# Fitting an antibody to a tRNA ligase C-terminal domain

The target is a His/Gly/Thr/Pro-type tRNA ligase C-terminal domain-containing protein from Gammaproteobacteria: MLPEWIHPLPVAIATVDESVINYADTLVDLLRLADLHVLTDHSNSSVARKIKRFHQMKIPNILLVGEQEMKTHQVALRRGKSVTTIEKTKLVEQLLAYRNV

The starting binder is an antibody Fv: VH: EVQLQESGPSLVKPSQTLSLTCSVTGDLVASGEWSWIRKFPGNKLEYMGYILSDGDTGYHPSLKSRISITRDTSKNQYYLQLNSVTTEDTATYYCASDDDGVWGAGTTVTVSS VL: DIVLTQSPATLSVTPGDSVSLSCRASQSVVQALHWYQQKSHESPRLLIKYATKLVSGIPSRFSGSGSGTDFTLSINSVETEDFGMYFCQQTADDPVTFGGGTKLEIK

Predicted structure:
């Protein structure tokens, strides 16, 4: 796995279904403004299959987004096997902290 | 409406290979996501693995050394092969459409000498 | 592996009662949690997908709630046809796993 500081795709977003695609796109905009390259998977595939694909691409940060995350302005951040909920407003700060360690 | 039907032997001897067929109607095997799931005595369910529309597969880690899922799109069927079975593989085996959450009727397989 | 713990193991009720079945995940599955019903001699039937979304053709007395690690299937005014086994399933991380089930039986 590449070190995070040189990874060309540091973050990916997996949506649970199409009802949250617009919210996920707001996250894409936020990440791109911070110069973080992002890949999204809006397909109907299961979350587990999206995670498998992103892990095959060596992406270290996976954002999982469902209706609860949309309503509360949060994301579920997955790193490896660990999943933590973070506020949308702290997302970029958190990702940059991991990248610089 | 998608329908699935399992077929194969009901009795297999230890150390042999269990082979099952899933026949699919109402949808194309080539265009869906398809799985094998088994239910042990005592009602424990285990997701064994899947085959995707592009032919990619994924298997339960505990089965990875002895499981194979394949398909024949011209027959609209997909298959389970489980090598080196033991009595602990005795279960009801289901095929399922992961897209629709629809399962076949199930086929009970007993592994016994 | 994500462990799904269902409780109670058995729930004895009279038709007309309202009940709640619990599924707890060992780590967050976000909303990737689904509920199945399996009656004797039948294949499992999908009731709820993504924690809260009622499947077309399933009676509205069924509903689901929760996100993350704690999930509930609710049946408002149980009918005689509802007795059987109920399983939760997560599709958030491989391997896909199921709960141990809750048996809903007549009192």
């Amino acid at each position: 796995m590449l070190p995070e500081w040189i990874h060309p795709l540091p973050v990916a977003i997996a949506t649970v279904d199409e009802s949250v695609i617009n919210y996920a796109d707001t996250l894409v905009d936020l990440l791109r403004l911070a110069d973080l390259h992002v890949l999204t998977d809006h397909s109907n595939s299961s979350v587990a299959r999206k995670i498998k694909r992103f892990h095959q691409m060596k992406i270290p940060n996976i954002l999982l987004v469902g209706e609860q995350e949309m309503k509360t302005h949060q994301v579920a951040l997955r790193r490896g096997k660990s999943v933590t909920t973070i506020e949308k407003t702290k997302l970029v700060e958190q990702l940059l902290a991991y990248r610089n360690v | 409406e998608v329908q699935l039907q399992e077929s194969g032997p009901s009795l297999v001897k230890p150390s042999q290979t269990l082979s099952l067929t899933c026949s699919v109607t109402g949808d194309l095997v080539a265009s869906g996501e398809w799985s094998w799931i088994r239910k042990f005595p005592g009602n424990k369910l285990e997701y064994m693995g899947y085959i995707l529309s592009d032919g990619d597969t994924g298997y339960h880690p505990s089965l990875k050394s002895r499981i194979s899922i394949t398909r024949d799109t011209s027959k609209n069927q997909y298959y389970l092969q489980l090598n080196s079975v033991t009595t602990e593989d005795t279960a009801t085996y289901y095929c399922a459409s992961d897209d629709d959450g629809v399962w076949g009727a199930g086929t009970t397989v007993t592994v016994s000498s | 592996d994500i462990v799904l713990t269902q409780s109670p193991a058995t729930l004895s009720v009279t038709p007309g009662d309202s009940v709640s079945l619990s599924c707890r995940a060992s780590q967050s599955v976000v909303q990737a949690l689904h509920w199945y019903q399996q009656k004797s001699h039948e294949s499992p039937r999908l009731l709820i997908k993504y924690a809260t979304k009622l499947v077309s053709g399933i009676p509205s007395r069924f509903s689901g709630s929760g996100s993350g690690t704690d999930f509930t299937l609710s049946i408002n005014s149980v009918e005689t046809e509802d007795f059987g086994m109920y399983f939760c399933q997560q599709t958030a991380d491989d391997p896909v796993t199921f709960g141990g089930g809750t048996k809903l039986e007549i009192k």

The site centers on a target helix carrying Ala48, Arg49 and Lys52. At the start, VH Glu33 and VH Asp98 form salt bridges with Arg49, VH Asp56 pairs with Lys52, and VH Tyr50 touches both. Nearby, VL residues rest on the hydrophobic Val16, Val47 and Leu64, while VL Asp93 pairs with Arg78 and Lys81.

Residues marked VH or VL belong to the antibody and are numbered sequentially along each chain; all others are the target's. Every structure and binding outcome here is a computational prediction, with nothing measured. Each variant is built on, and compared with, the current lead, which is initially the starting design.

## The helix and the CDR loops around it

The first variant changes VH Tyr50 to Lys, VH Thr57 to Ser and VL Tyr50 to Asn, and is predicted to impair binding severely. VH Tyr50 lay against Arg49 and hydrogen-bonded to Lys52, but lysine holds neither, plausibly because like charges repel. VH Ser57 and VH Asp56 also lose Lys52. VL Asn50 adds a hydrogen bond to the Val16 backbone, apparently too little to compensate. The starting design stays.

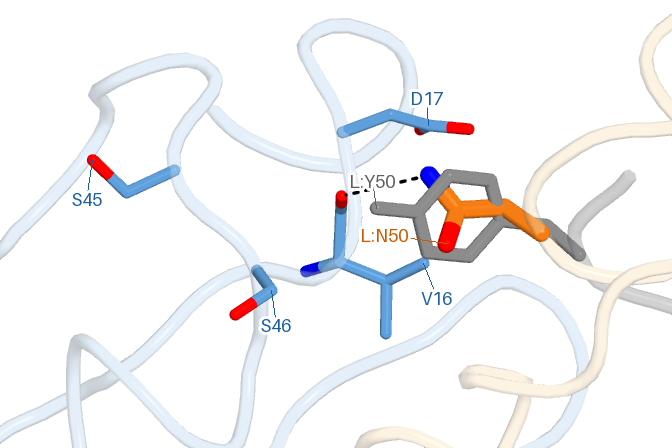
VL Tyr50 to Asn near Val16 and Asp17, with the old side chain gray, the new one orange and target residues blue. In every panel, a dashed line is a polar contact in that particular model; the text counts only contacts that most of the models share.

Combining VL Thr52 to Ser, VL Thr91 to Lys and VL Ala92 to Tyr is predicted to impair binding sharply. VL Ser52 grazes Edge residue Glu67 as threonine did. VL Lys91 keeps the backbone hydrogen bond to Ala48, and VL Tyr92 reaches Val47, Ile51, Leu64 and Arg78, which alanine hardly engaged. However, VH Asp56 and VH Thr57 let go of Lys52. Added bulk under VL may shift the antibody at VH's expense, and the variant is dropped.

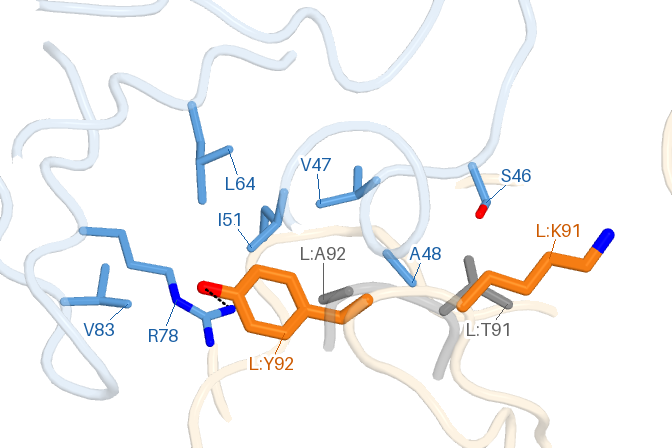
VL Ala92 to Tyr and VL Thr91 to Lys beside Val47, Ala48, Ile51, Leu64 and Arg78.

Together, VL Val30 to Ile, VL Gln31 to Glu and VL Val96 to Phe are predicted to improve binding. Valine at VL 96 had no stable partner, whereas the phenylalanine ring lies against Ser46, Ala48 and Arg49. The longer VL Ile30 spans Val16 as well as Leu64. VL Glu31 keeps the hydrogen bond to the Glu67 backbone, though its charge sits uncomfortably near Glu69. Better nonpolar coverage likely outweighs some packing lost at Arg49 and Val47. All three mutations enter the current lead.

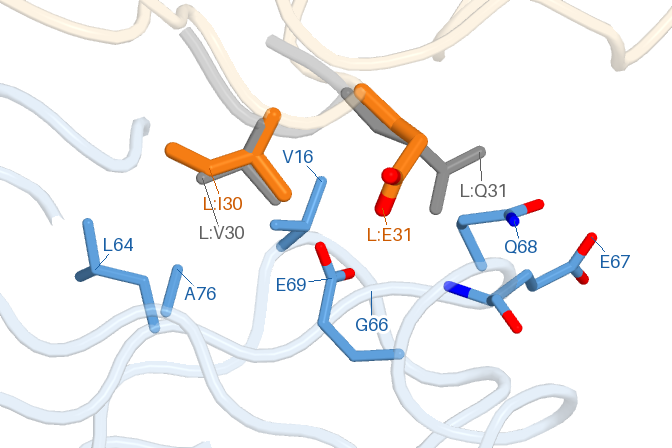
VL Gln31 to Glu and VL Val30 to Ile near Val16, Leu64, Gly66, Glu67 and Glu69.

## The charges facing Arg49 and Arg78

A variant with VH Glu33 to Ser, VL Ala32 to Gly and VL Asp93 to Lys is predicted to impair binding heavily. No reliable complex emerges, so only the old contacts offer clues. Serine removes an acidic partner of Arg49, lysine puts a positive charge where aspartate paired with Arg78 and Lys81, and glycine removes a methyl group near Val47. None is kept.

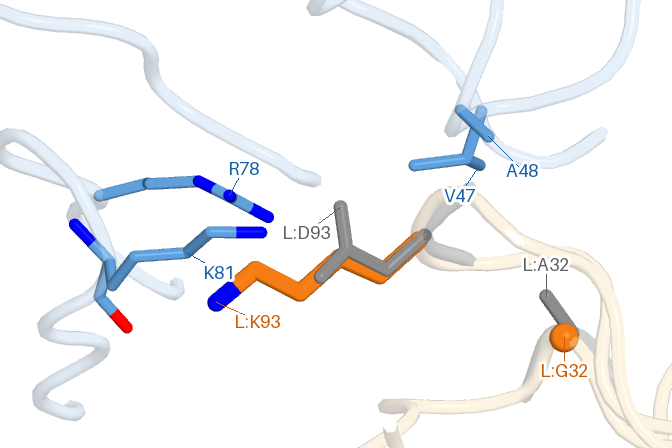
VL Asp93 to Lys and VL Ala32 to Gly, overlaid on the current lead's pose near Val47, Arg78 and Lys81.

Changing VH Thr57 to Ser, VH Asp98 to Tyr and VL Ile30 to Val is predicted to impair binding greatly. VH Ser57 gives up a faint contact with Lys52, and VH Tyr98 only brushes Arg49 where aspartate formed a salt bridge. VH Tyr47 and VH Tyr50 lose Arg49 too. VL Val30 keeps Leu64 but trades Val16 for Ala76. The losses are spread across both chains, and the current lead stands.

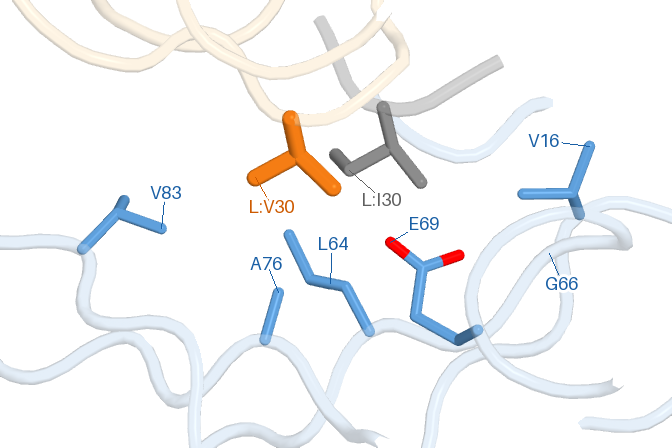
VL Ile30 to Val among Val16, Leu64 and Ala76.

The set of VH Leu52 to Ile, VH Asp98 to Pro and VH Asp99 to Asn is predicted to improve binding. The new side chains do little directly: VH Ile52 and VH Pro98 have no lasting target contact, and VH Asn99 just skims Asn44. Although the VH Asp98 salt bridge disappears, VL Asp94 now pairs with Arg49, and VH Glu33 settles against that arginine. Proline may stiffen CDR-H3, but the contacts cannot show which mutation matters. This becomes the current lead.

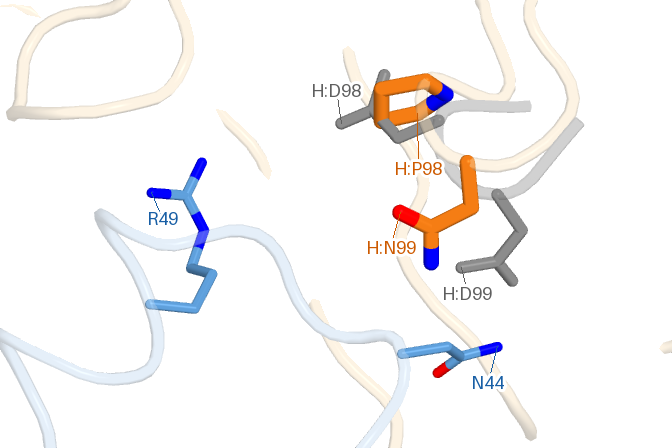
VH Asp98 to Pro and VH Asp99 to Asn near Asn44 and Arg49.

## The Val16 patch and the approach to the helix

With VH Gly58 to Tyr, VL Tyr50 to Ile and VL Asp94 to Gly, the next variant is predicted to impair binding drastically. Its placement on the target is uncertain. Glycine cannot replace the VL Asp94 salt bridge to Arg49, isoleucine lacks the broad ring that covered Val16 and Asp17, and tyrosine may crowd the space beside Lys52. The mutations are discarded.

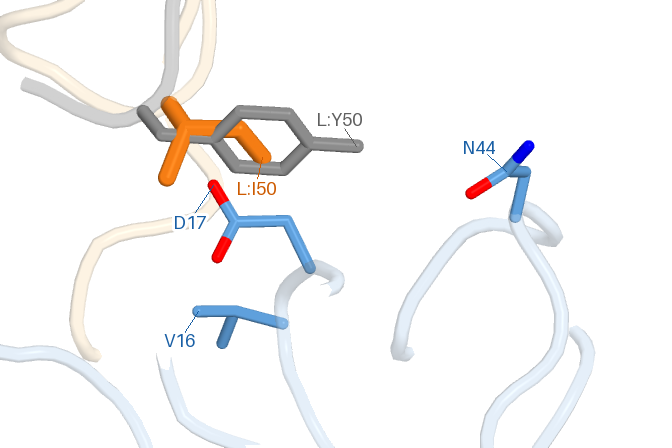
VL Tyr50 to Ile near Val16, Asp17 and Asn44.

Mutating VH Glu33 to Arg, VL Glu31 to Ile and VL Tyr50 to Arg is predicted to impair binding steeply, again without a trustworthy model of the complex. An arginine at VH 33 would face Arg49, turning attraction into repulsion. VL Ile31 removes the negative charge near Glu69 but cannot make side-chain hydrogen bonds, and VL Arg50 takes the ring off Val16. The current lead is unchanged.

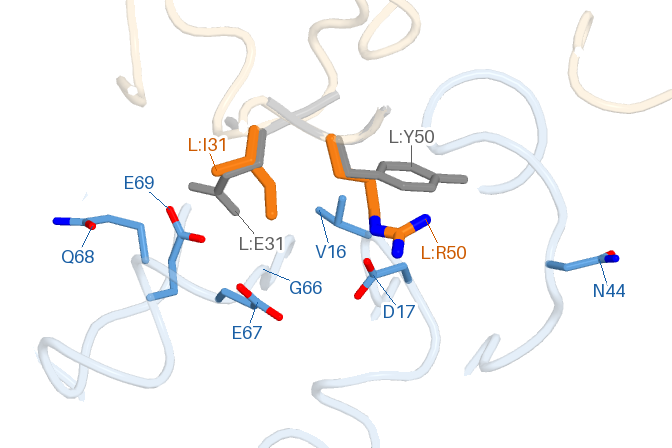
VL Tyr50 to Arg and VL Glu31 to Ile, overlaid on the current lead's pose near Val16, Asp17, Glu67 and Glu69.

Next come VH Glu33 to Asp, VL Ile30 to Val and VL Phe96 to Ile, which are predicted to impair binding by a wide margin. VH Asp33 still pairs with Arg49, and VL Val30 still reaches Val16 and Leu64. The visible change is on the helix: VL Ile96 loses the ring's contacts with Ser46, Ala48 and Arg49, VL Asp94 loses Arg49, and VH Tyr50 loses Lys52. This suggests that hydrophobicity at VL 96 is not enough without reach. Nothing carries forward.

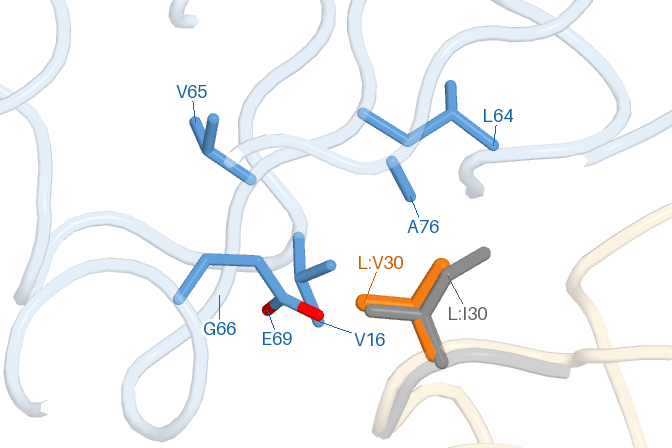
VL Ile30 to Val beside Val16, Leu64 and Gly66.

## CDR-L3 and its neighbors

Introducing VH Gly58 to Asp, VL Thr91 to Asp and VL Ala92 to Ser is predicted to impair binding. VH Asp58 turns a marginal contact with Lys52 into a salt bridge, and both new VL residues make backbone hydrogen bonds with Ala48. Yet VH Glu33 leaves Arg49, which pairs with VH Asp56 instead, and VH Tyr50 loses its bond to Lys52. The extra acids seem to reshuffle the network rather than extend it, so the current lead remains.

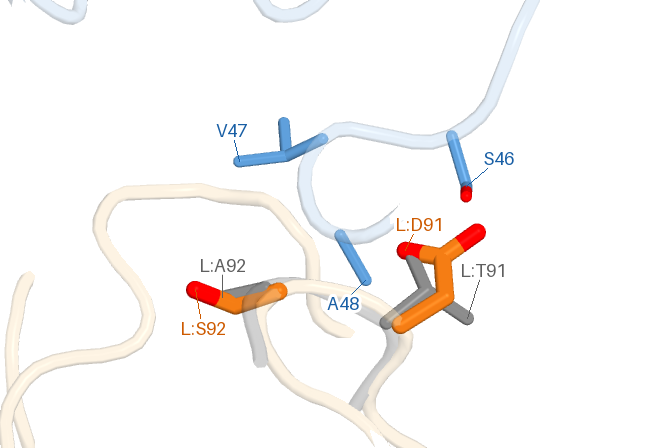
VL Thr91 to Asp and VL Ala92 to Ser next to Ser46, Val47 and Ala48.

The combination of VL Ala32 to Tyr, VL Tyr50 to Thr and VL Ala92 to Phe is predicted to impair binding. VL Tyr32 adds Val16 to alanine's contact with Val47, and VL Phe92 reaches Leu64 and Val83. Meanwhile VL Thr50 scarcely meets Val16, VL Ile30 comes off Leu64, and VL Lys53 loses a hydrogen bond to Ser19. The new rings may simply displace existing packing, and they are not adopted.

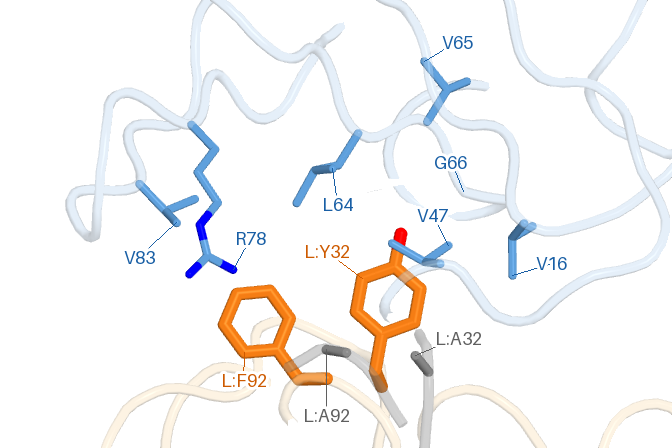
VL Ala92 to Phe and VL Ala32 to Tyr around Val16, Val47, Leu64 and Val83.

## The surface facing Arg49 and Lys52

Replacing VH Tyr50 with Arg, VH Asp56 with Val and VH Gly58 with Gln is predicted to impair binding profoundly. The model finds no dependable way to seat this variant. Lys52 would lose its acidic partner and its tyrosine hydrogen bond, while gaining a positive neighbor, a poor match for a basic helix. The current lead is retained.

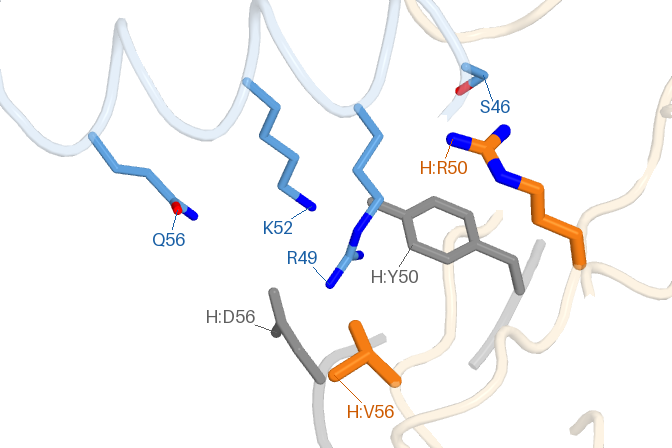
VH Tyr50 to Arg and VH Asp56 to Val facing Arg49, Lys52 and Gln56.

A variant carrying VH Tyr50 to Lys, VL Ile30 to Val and VL Phe96 to Ile is predicted to impair binding strongly. VH Lys50 only grazes Arg49, VL Ile96 falls out of contact, and VL Val30 loses Val16. The salt bridges from VH Asp56 and VL Asp94 vanish as well. The two rings may help hold Arg49 and Lys52 where the acids can reach them. This variant is set aside.

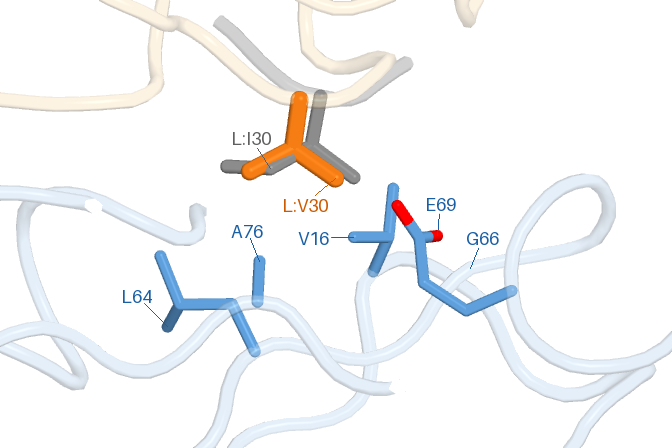
VL Ile30 to Val near Val16, Leu64 and Ala76.

Making VH Glu33 to Asp, VH Tyr50 to Phe and VL Ser28 to Arg is predicted to impair binding severely, leaving the complex poorly defined. Phenylalanine lacks the hydroxyl that bonded to Lys52, aspartate shortens the reach toward Arg49, and arginine adds charge where serine had no regular contact. Since VH Asp33 kept its salt bridge earlier, shortening alone is a doubtful explanation. The current lead stays.

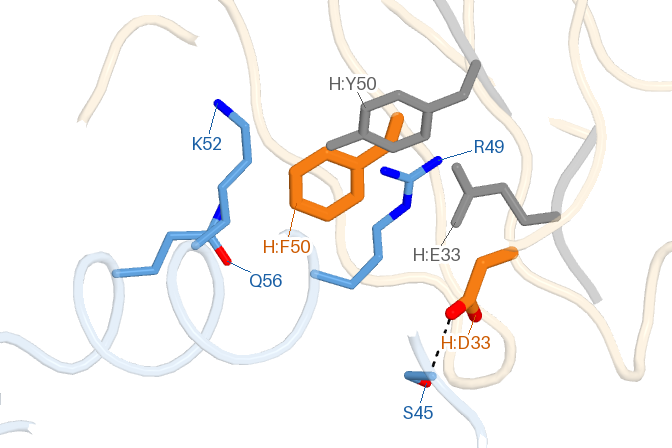
VH Glu33 to Asp and VH Tyr50 to Phe beside Arg49 and Lys52.

Changing VH Asp56 to Lys, VL Asp93 to Tyr and VL Asp94 to Glu is predicted to impair binding heavily, with no convincing bound arrangement. These aspartates paired with Lys52, Arg78 and Arg49, respectively. The first charge is reversed, the second removed and the third moved outward, which probably disrupts the electrostatic match. None is carried forward.

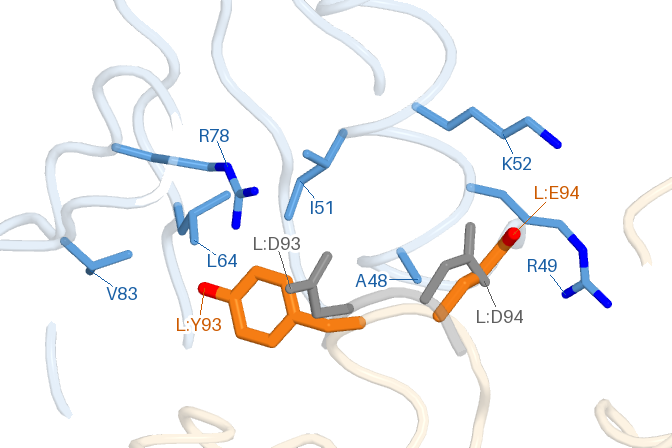
VL Asp93 to Tyr and VL Asp94 to Glu near Arg49, Lys52 and Arg78.

## What this target wants

The best design carries VH Ile52, VH Pro98, VH Asn99, VL Ile30, VL Glu31 and VL Phe96. It is predicted to bind far better than the start, with a confidently modelled interface.

Its sequence is: VH: EVQLQESGPSLVKPSQTLSLTCSVTGDLVASGEWSWIRKFPGNKLEYMGYIISDGDTGYHPSLKSRISITRDTSKNQYYLQLNSVTTEDTATYYCASPNDGVWGAGTTVTVSS VL: DIVLTQSPATLSVTPGDSVSLSCRASQSVIEALHWYQQKSHESPRLLIKYATKLVSGIPSRFSGSGSGTDFTLSINSVETEDFGMYFCQQTADDPFTFGGGTKLEIK

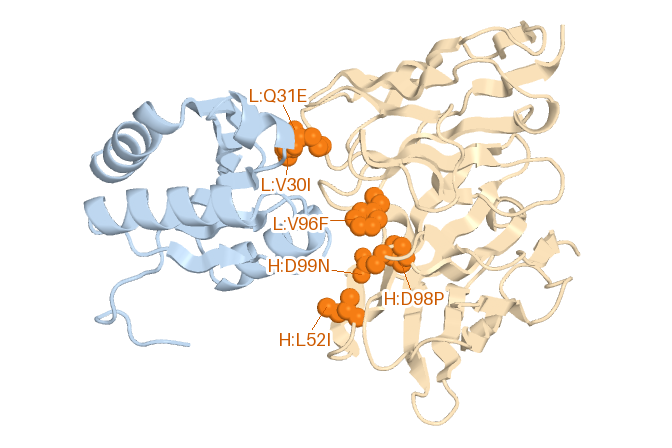
The final complex, with the target pale blue, the binder pale orange and side chains that differ from the start as orange spheres.

Because mutations always came in groups, no single one can take the credit or blame. Taken together, the predictions favor acids facing the target's basic residues: VH Glu33 and VL Asp94 for Arg49, VH Asp56 for Lys52, and VL Asp93 for Arg78. They also favor rings against the helix, with VH Tyr50 offering its hydroxyl to Lys52 and VL Phe96 covering Ser46, Ala48 and Arg49. VH 98 need not be acidic when Arg49 has other partners.

On the neighboring surface, the predictions favor VL Ile30 across Val16 and Leu64, VL Tyr50 over Val16 and Asp17, and VL Lys53 paired with Asp17 and Glu67. VL Glu31 and VL Thr91 supply hydrogen bonds to the target backbone.

They argue against positive charges facing Arg49, Lys52 or Arg78, against replacing the three rings, and against bulk at VL 32, VL 92 or VH 58. A new contact appears worthwhile only when the network around Arg49 and Lys52 and the packing beside it both survive.